# Fitting an antibody to a bacterial glutaredoxin

How does a binder grip a surface that mixes flexible positive charges, exposed backbone and oily side chains? Charges and backbone need polar partners to replace water, while oily groups need a close fit. This site on a Campylobacterales glutaredoxin presents all three.

Target: MRADKNPKRTKSVIIFTTPSCGVCTRAKSYFKSKEIAFKSIDLSTNPQAQQDCKRHGCKESPVILIGGTRWVCGFDEKKIEMILKS

Starting antibody Fv: VH: QVQLLESGGKLVKPGGSLRLSCAASGFKSDFFEDIWIRQAPGKGLEWISYIDNKGKEIIYADSLMGRFTISRDNAKNSLYLQMNSLRTEDTAVYYCAREEYDYDSSSNDDDWFIHWGQGTLVTVSS VL: DIVMTQSPLSLPVTPGEPASISCRSSQSLNSEDGFDYLEWYLQKPGQSPQLLIYLYKYRTSGVPDRFSGSGSGTDFTLKISRVEAEDAGVYYCMQDYDYRQTFGGGTKVEIK

Computed backbone of the complex, before any changes:
Amino acid sequence: MRADKNPKRTKSVIIFTTPSCGVCTRAKSYFKSKEIAFKSIDLSTNPQAQQDCKRHGCKESPVILIGGTRWVCGFDEKKIEMILKS
Amino acid sequence: QVQLLESGGKLVKPGGSLRLSCAASGFKSDFFEDIWIRQAPGKGLEWISYIDNKGKEIIYADSLMGRFTISRDNAKNSLYLQMNSLRTEDTAVYYCAREEYDYDSSSNDDDWFIHWGQGTLVTVSS
Amino acid sequence: DIVMTQSPLSLPVTPGEPASISCRSSQSLNSEDGFDYLEWYLQKPGQSPQLLIYLYKYRTSGVPDRFSGSGSGTDFTLKISRVEAEDAGVYYCMQDYDYRQTFGGGTKVEIK
Repeated sequence: MRADKNPKRTKSVIIFTTPSCGVCTRAKSYFKSKEIAFKSIDLSTNPQAQQDCKRHGCKESPVILIGGTRWVCGFDEKKIEMILKS
Repeated sequence: QVQLLESGGKLVKPGGSLRLSCAASGFKSDFFEDIWIRQAPGKGLEWISYIDNKGKEIIYADSLMGRFTISRDNAKNSLYLQMNSLRTEDTAVYYCAREEYDYDSSSNDDDWFIHWGQGTLVTVSS
Repeated sequence: DIVMTQSPLSLPVTPGEPASISCRSSQSLNSEDGFDYLEWYLQKPGQSPQLLIYLYKYRTSGVPDRFSGSGSGTDFTLKISRVEAEDAGVYYCMQDYDYRQTFGGGTKVEIK
């Protein structure tokens, strides 16, 4: 049974950002170049998001969440590519 | 400033047809998805159709039974809903909404990048 | 389709008192140990719906901290710690887990 698979959510991307973050800009450019849609959440105005990132061991932006379950602290391009290919 | 503006709602007889338009302006992202949502008088919200920014993915609510067609004209920054074989239960305010992706909001209005139009009233009555 | 069941249908509230609105989905809105794709909207009289809460718990910019969302999987709650006159309207939950979005039936909050 594959009732719990949802194609919309398997590869959805959320990028947690802060203002004036050059690495965040590089991460966004990476996903745009792959034609992968993403949403961004501004940590500077969202204390709940700051806490969620902290709970997953991520203290600095960007924090990248893929498929709602795979947290990547920072722009680790090799790790992200491995996740997207799995 | 972003804006979605629906137009074309009017009184039509059952069995008739009507085309709604939604004009978009001020949007910065090329990566977005558009939806139509309707609300019958005194009733709740009902999602009815989805189209991606390239028009490749289109999804309809089963309740439409193939009577409506969503389309877009990106040169005119416009979204359309063609409604055929109209029934009295199609009477509603019709909203268009746009969900943006790849967009960095610098304002308090757009944290999750969804925008709604003001709605246009369609009345289906004999 | 994912069915969203909302209660109560009508909620009269005295200003300054708390309010609580329940929303239940017919299936999980969770992609395992990630976020629940549940949103809360407020529709004030004569207006388009406005997004209050996304990812079941994050407030949209400008939404006061008296609004909070909680829950998991299939059971979600919107709470208003102290209701104000401007909070009157119809509240809807909506799942964005599937492309085919669905709304709850709405909860009309009235100020007494």

Structures and shifts in binding are all computed, and none has been checked by experiment. H: and L: mark the antibody's heavy and light chains, each numbered sequentially; unprefixed residues are the target's. Each mutant is compared with the parent, the best design so far.

## The central strands

H:Glu99, in CDR-H3, packs against Lys39 and forms a salt bridge with it. Does H:E99Y gain or lose affinity?

Prediction: It loses affinity. Tyrosine finds no stable contact, and a neutral ring probably cannot replace the charge pairing.

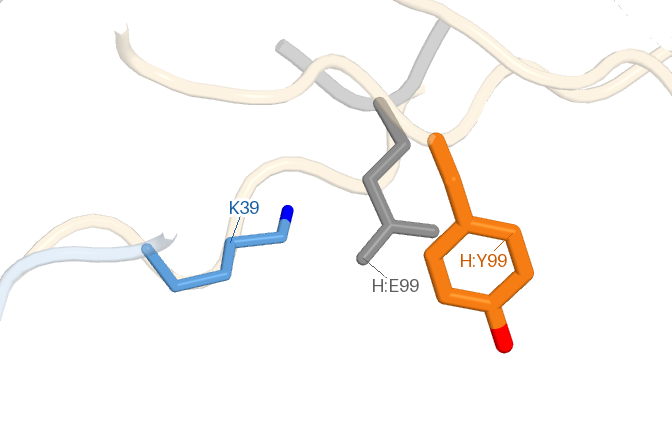
H:E99Y beside Lys39, with the old side chain gray, the new one orange and the target blue. In every panel, a dashed line is a polar contact in that particular model; the text counts only contacts that most of the models share.

L:Phe35, in CDR-L1, rests on Phe16, Leu65 and Trp71. Is L:F35W affinity-enhancing, reducing or neutral?

Prediction: Affinity-reducing. Tryptophan reaches Ile14 and Gly68 but leaves Trp71, suggesting that the larger ring fits this hydrophobic patch awkwardly.

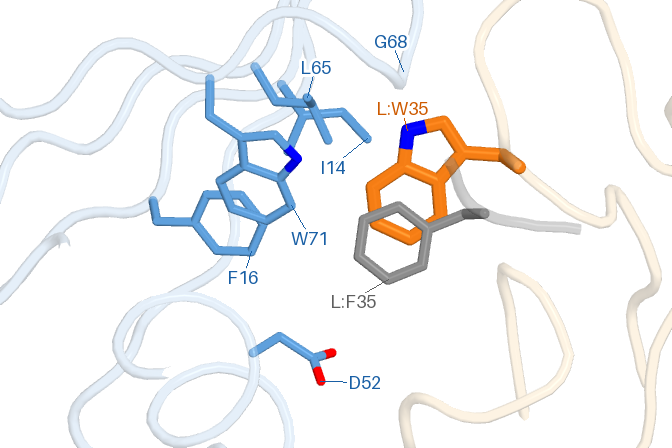
L:F35W with Ile14, Phe16, Leu65, Gly68 and Trp71.

H:Tyr101 lies along Ala37, Phe38 and Lys39, and framework residue L:Tyr54 covers Ile41. Does pairing H:Y101F with L:Y54Q improve complementarity?

Prediction: No, binding worsens greatly. Phenylalanine keeps only Ala37, and glutamine merely grazes Lys39. The binder shifts, breaking H:Asp102's backbone bond to Phe38. Either change could be responsible.

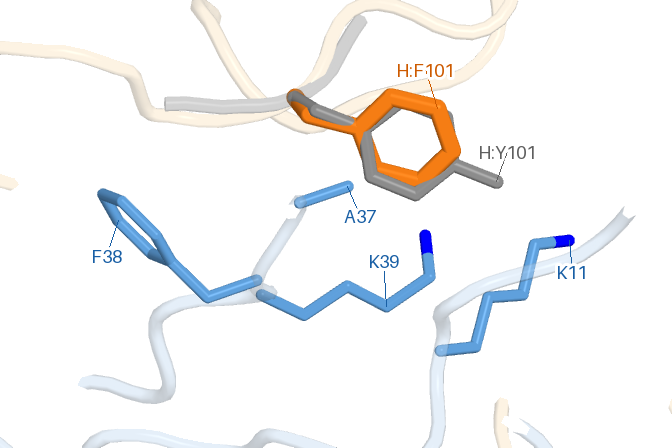
H:Y101F with Ala37, Phe38 and Lys39.

## The basic loop and the Gly68 turn

L:Tyr37 packs on Arg9 and hydrogen-bonds to Ser12. Which way does affinity move with L:Y37T?

Prediction: Downward. Threonine seems too short to reach either partner. The pose moves, and L:Asp96 loses its salt bridge to Lys8.

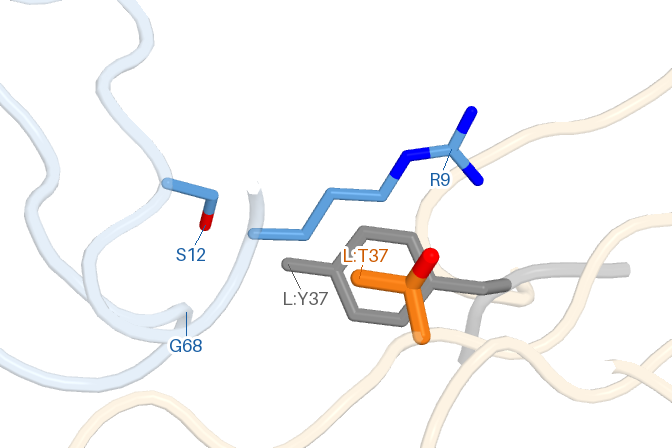
L:Y37T with Arg9 and Ser12.

L:Tyr99, in CDR-L3, leans on Lys8. Does L:Y99P undermine what the parent does well?

Prediction: Yes, binding weakens. Proline only brushes Asn6 and Lys8, and L:Tyr97 loses its packing on Arg9. Proline offers less surface and may also distort the loop.

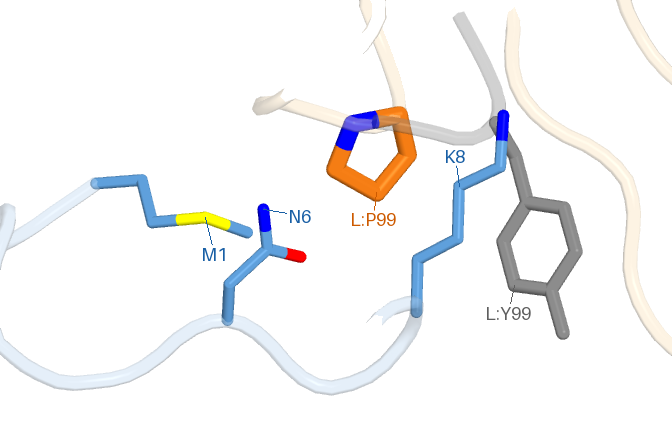
L:Y99P with Asn6 and Lys8.

L:Ser31 hydrogen-bonds to the backbone of Gly67. Is L:S31T cause for worry?

Prediction: No, it seems to leave binding alone. Threonine bonds to Gly68's backbone instead, apparently an even trade. The parent stays.

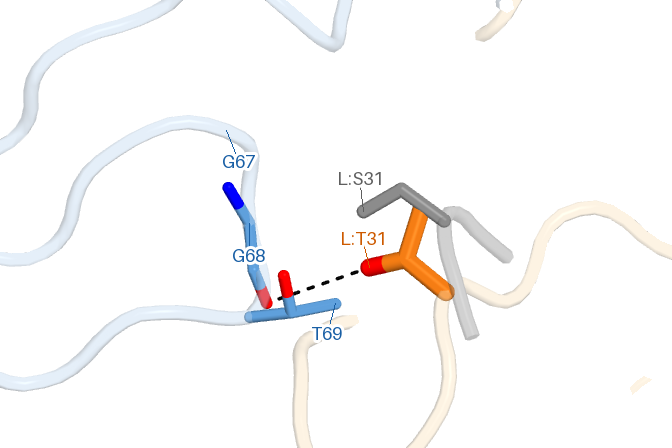
L:S31T with Gly67 and Gly68.

## Around Ser40 and Ile41

H:Tyr103 and H:Asp111, both in CDR-H3, only skim Ser40. Does H:Y103L with H:D111S gain or lose affinity?

Prediction: It gains affinity and becomes the parent. Leucine lightly touches Lys28 and Phe38, while serine hydrogen-bonds with Lys39 and Ser40, largely through backbone atoms. H:Asp102 adds a bond to Lys32. The loop may sit closer to the strand, though neither change can be credited alone.

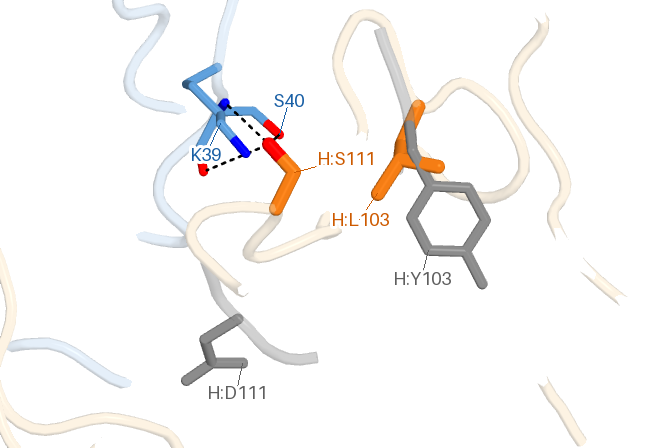
H:D111S and H:Y103L with Lys39 and Ser40, the old binder laid onto the new pose.

H:Asn108 just reaches Asp42. L:Tyr58, in CDR-L2, packs on Ile41, Asn46, Gln48 and Ala49 and hydrogen-bonds to Asp52. How would you categorise H:N108I with L:Y58R?

Prediction: Strongly affinity-reducing. The mutant cannot be placed reliably, so its contacts are unknown. Losing tyrosine's broad footprint is a plausible cause, but the isoleucine may contribute.

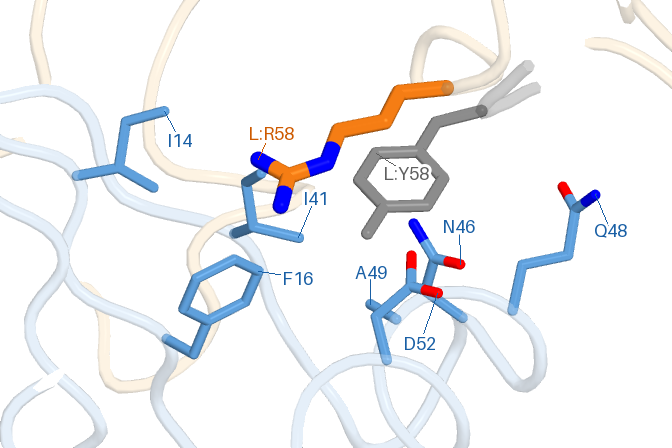
L:Y58R with Ile41, Gln48, Ala49 and Asp52, the mutant laid onto the parent's pose.

## The hydrophobic patch and its surroundings

L:Phe35 still sits on Phe16, Leu65 and Trp71. Does L:F35L improve complementarity?

Prediction: Yes, binding improves, and this becomes the parent. Leucine keeps Leu65 and Trp71 and makes a backbone bond with Gly68. L:Asn30 now bonds to Gly68 too, and L:Asp33 to His56. Given the tryptophan result, less bulk probably lets CDR-L1 settle closer.

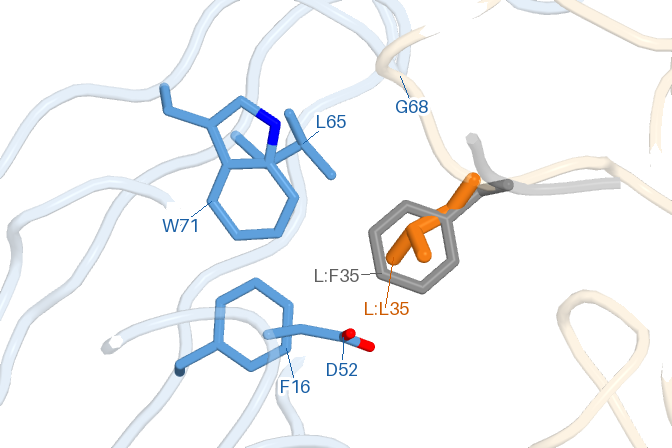
L:F35L with Phe16, Leu65, Gly68 and Trp71.

H:Ser111 hydrogen-bonds with Lys39 and Ser40. Where does H:S111A take affinity?

Prediction: Nowhere; it stays about level. Alanine touches both only lightly, and H:Asp102 loses its bond to Lys32. Serine's bonds thus look dispensable, and the earlier gain may owe more to removing aspartate or to H:Y103L. Serine stays.

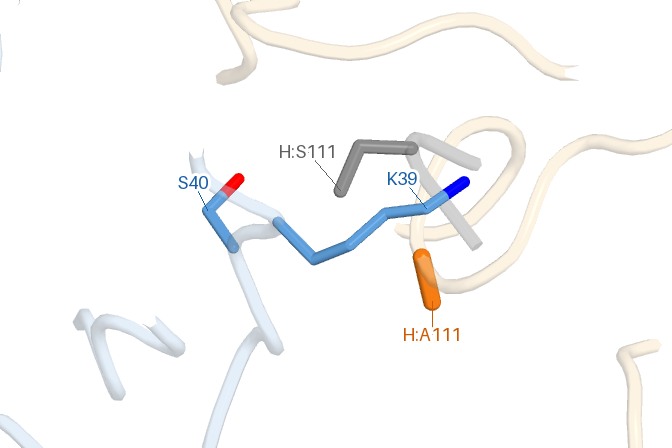
H:S111A with Lys39 and Ser40.

L:Asp96 forms salt bridges with Lys8 and Arg9 and a backbone bond to Arg9. Does L:D96P undermine the parent?

Prediction: No, binding keeps pace, and the parent stays. The backbone bond survives, while the bridges and H:Asp102's bond to Lys32 disappear. These charge pairs may be worth little in competition with water.

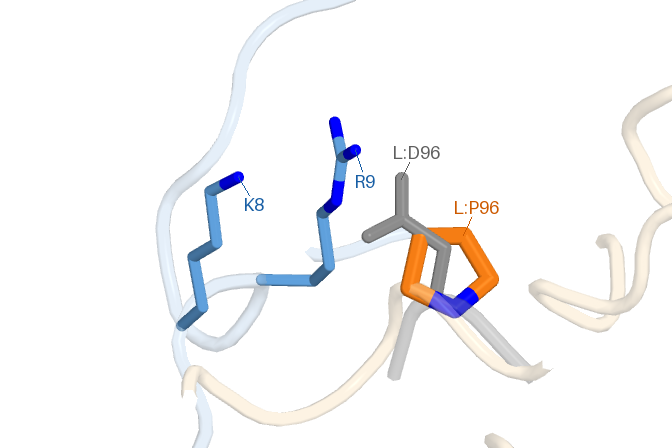
L:D96P with Lys8 and Arg9.

L:Tyr54 packs on Ile41. Should we worry about L:Y54R?

Prediction: Yes, binding worsens. Arginine makes only glancing contact with Ile41 and Asn46, and CDR-H3 trades bonds to Lys32 and Lys39 for others at Lys28 and Ser40. An aromatic face likely covers isoleucine better than a charged or polar chain does.

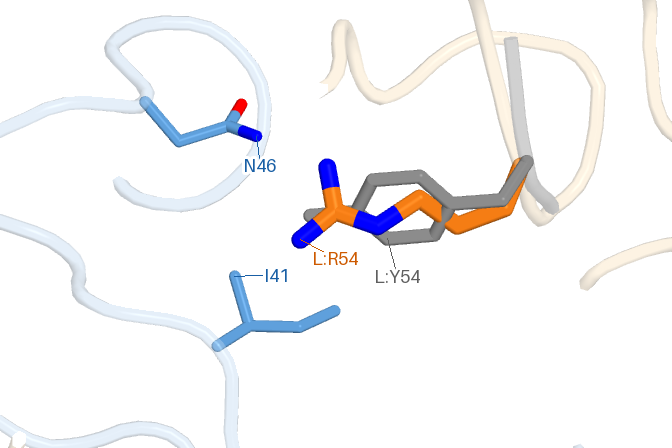
L:Y54R with Ile41 and Asn46.

## CDR-L1 against Gly68 and Trp71

L:Gly34 sits loosely by Gly68 and Thr69. Does L:G34S gain or lose affinity?

Prediction: It gains affinity and becomes the parent. Serine hydrogen-bonds to Trp71 and the Gly68 backbone. L:Leu35 gives up Leu65 and Gly68, and L:Tyr37 leaves Arg9, but H:Glu33 engages Thr10 and H:Glu99 pairs with Lys11. A small hydroxyl appears to anchor the loop and subtly reseat both chains.

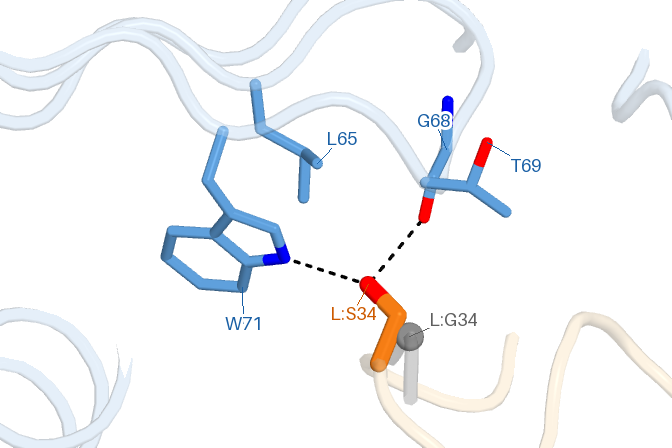
L:G34S with Gly68, Thr69 and Trp71.

L:Asp33 bonds to His56 through its backbone. Is L:D33H affinity-enhancing, reducing or neutral?

Prediction: Affinity-reducing. Histidine only grazes His56, Gly68 and Trp71, the pose shifts, and H:Glu33 and H:Glu99 lose Thr10 and Lys11. Since the original bond uses backbone, aspartate may act indirectly through loop shape or charge.

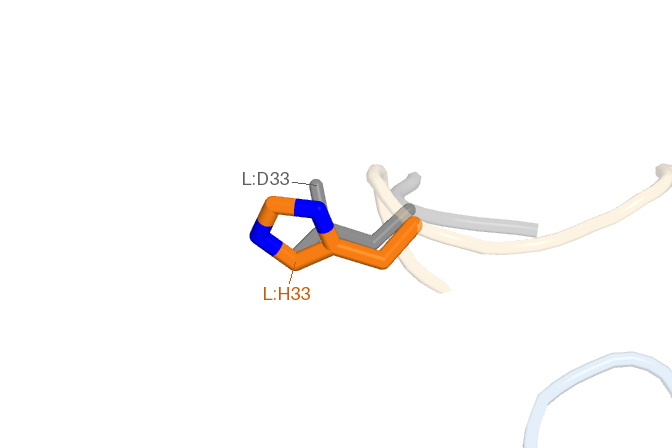
L:D33H, with no target residue close enough to be drawn.

L:Ser34 bonds to Gly68 and Trp71, and L:Leu55 packs on Ile14. Does L:S34E with L:L55F improve complementarity?

Prediction: No, binding worsens sharply. Glutamate rests on Thr69 without serine's bonds, while phenylalanine keeps Ile14. The same heavy-chain links to Thr10 and Lys11 vanish. Glutamate may be too long here, though the bulkier phenylalanine could share the blame.

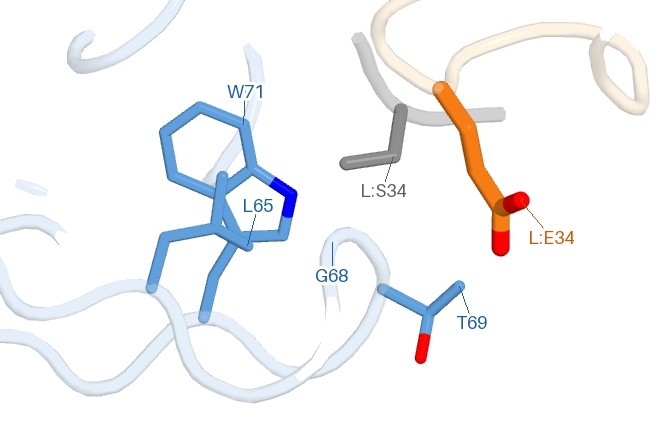
L:S34E with Gly68, Thr69 and Trp71.

L:Asn30 packs on Gly68 and hydrogen-bonds to its backbone. Which way does L:N30V move affinity?

Prediction: Steeply downward. Valine scarcely meets Gly68 and Thr69, and those heavy-chain links again break. Its side chain cannot hydrogen-bond, which probably loosens the hold on this turn.

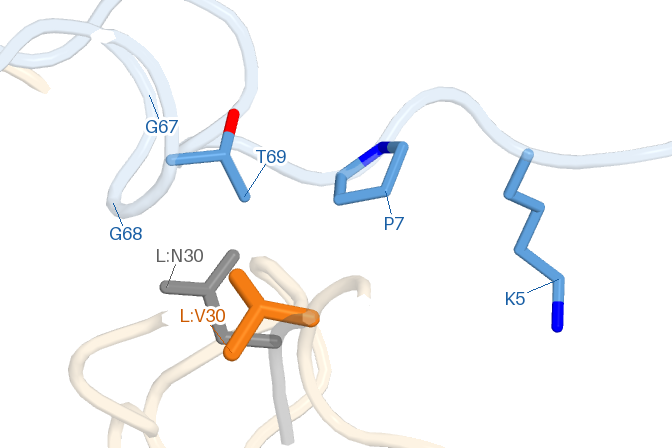
L:N30V with Gly67, Gly68 and Thr69.

## What the target wants

The best design carries H:Y103L, H:D111S, L:G34S and L:F35L. It is predicted to bind far better than the start, with a confidently modelled interface.

Final design: VH: QVQLLESGGKLVKPGGSLRLSCAASGFKSDFFEDIWIRQAPGKGLEWISYIDNKGKEIIYADSLMGRFTISRDNAKNSLYLQMNSLRTEDTAVYYCAREEYDLDSSSNDDSWFIHWGQGTLVTVSS VL: DIVMTQSPLSLPVTPGEPASISCRSSQSLNSEDSLDYLEWYLQKPGQSPQLLIYLYKYRTSGVPDRFSGSGSGTDFTLKISRVEAEDAGVYYCMQDYDYRQTFGGGTKVEIK

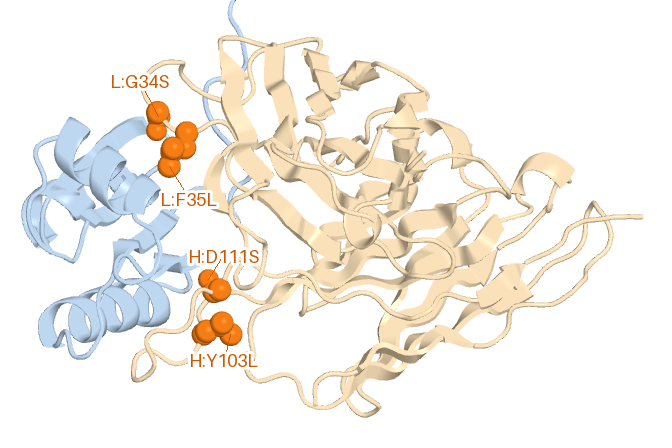
The final complex, target pale blue and binder pale orange, with changed side chains as orange spheres.

Around Gly68 and Trp71, the predictions favor compact hydrogen-bonding side chains, L:Asn30 and L:Ser34, beside a modest hydrophobe, L:Leu35, with L:Asp33 retained. They also favor a carboxylate at H:Glu99 for Lys39 and Lys11, and broad rings at L:Tyr37 and L:Tyr99 against the basic loop and at L:Tyr54 over Ile41. H:Tyr101 and L:Tyr58 look worth keeping, though each was changed only in a pair.

There is some latitude at L:Ser31, H:Ser111 and L:Asp96, so not every hydrogen bond or salt bridge is needed. The predictions argue against crowding the Trp71 patch, replacing the interface tyrosines with short or charged residues, and removing polar partners from the Gly68 backbone.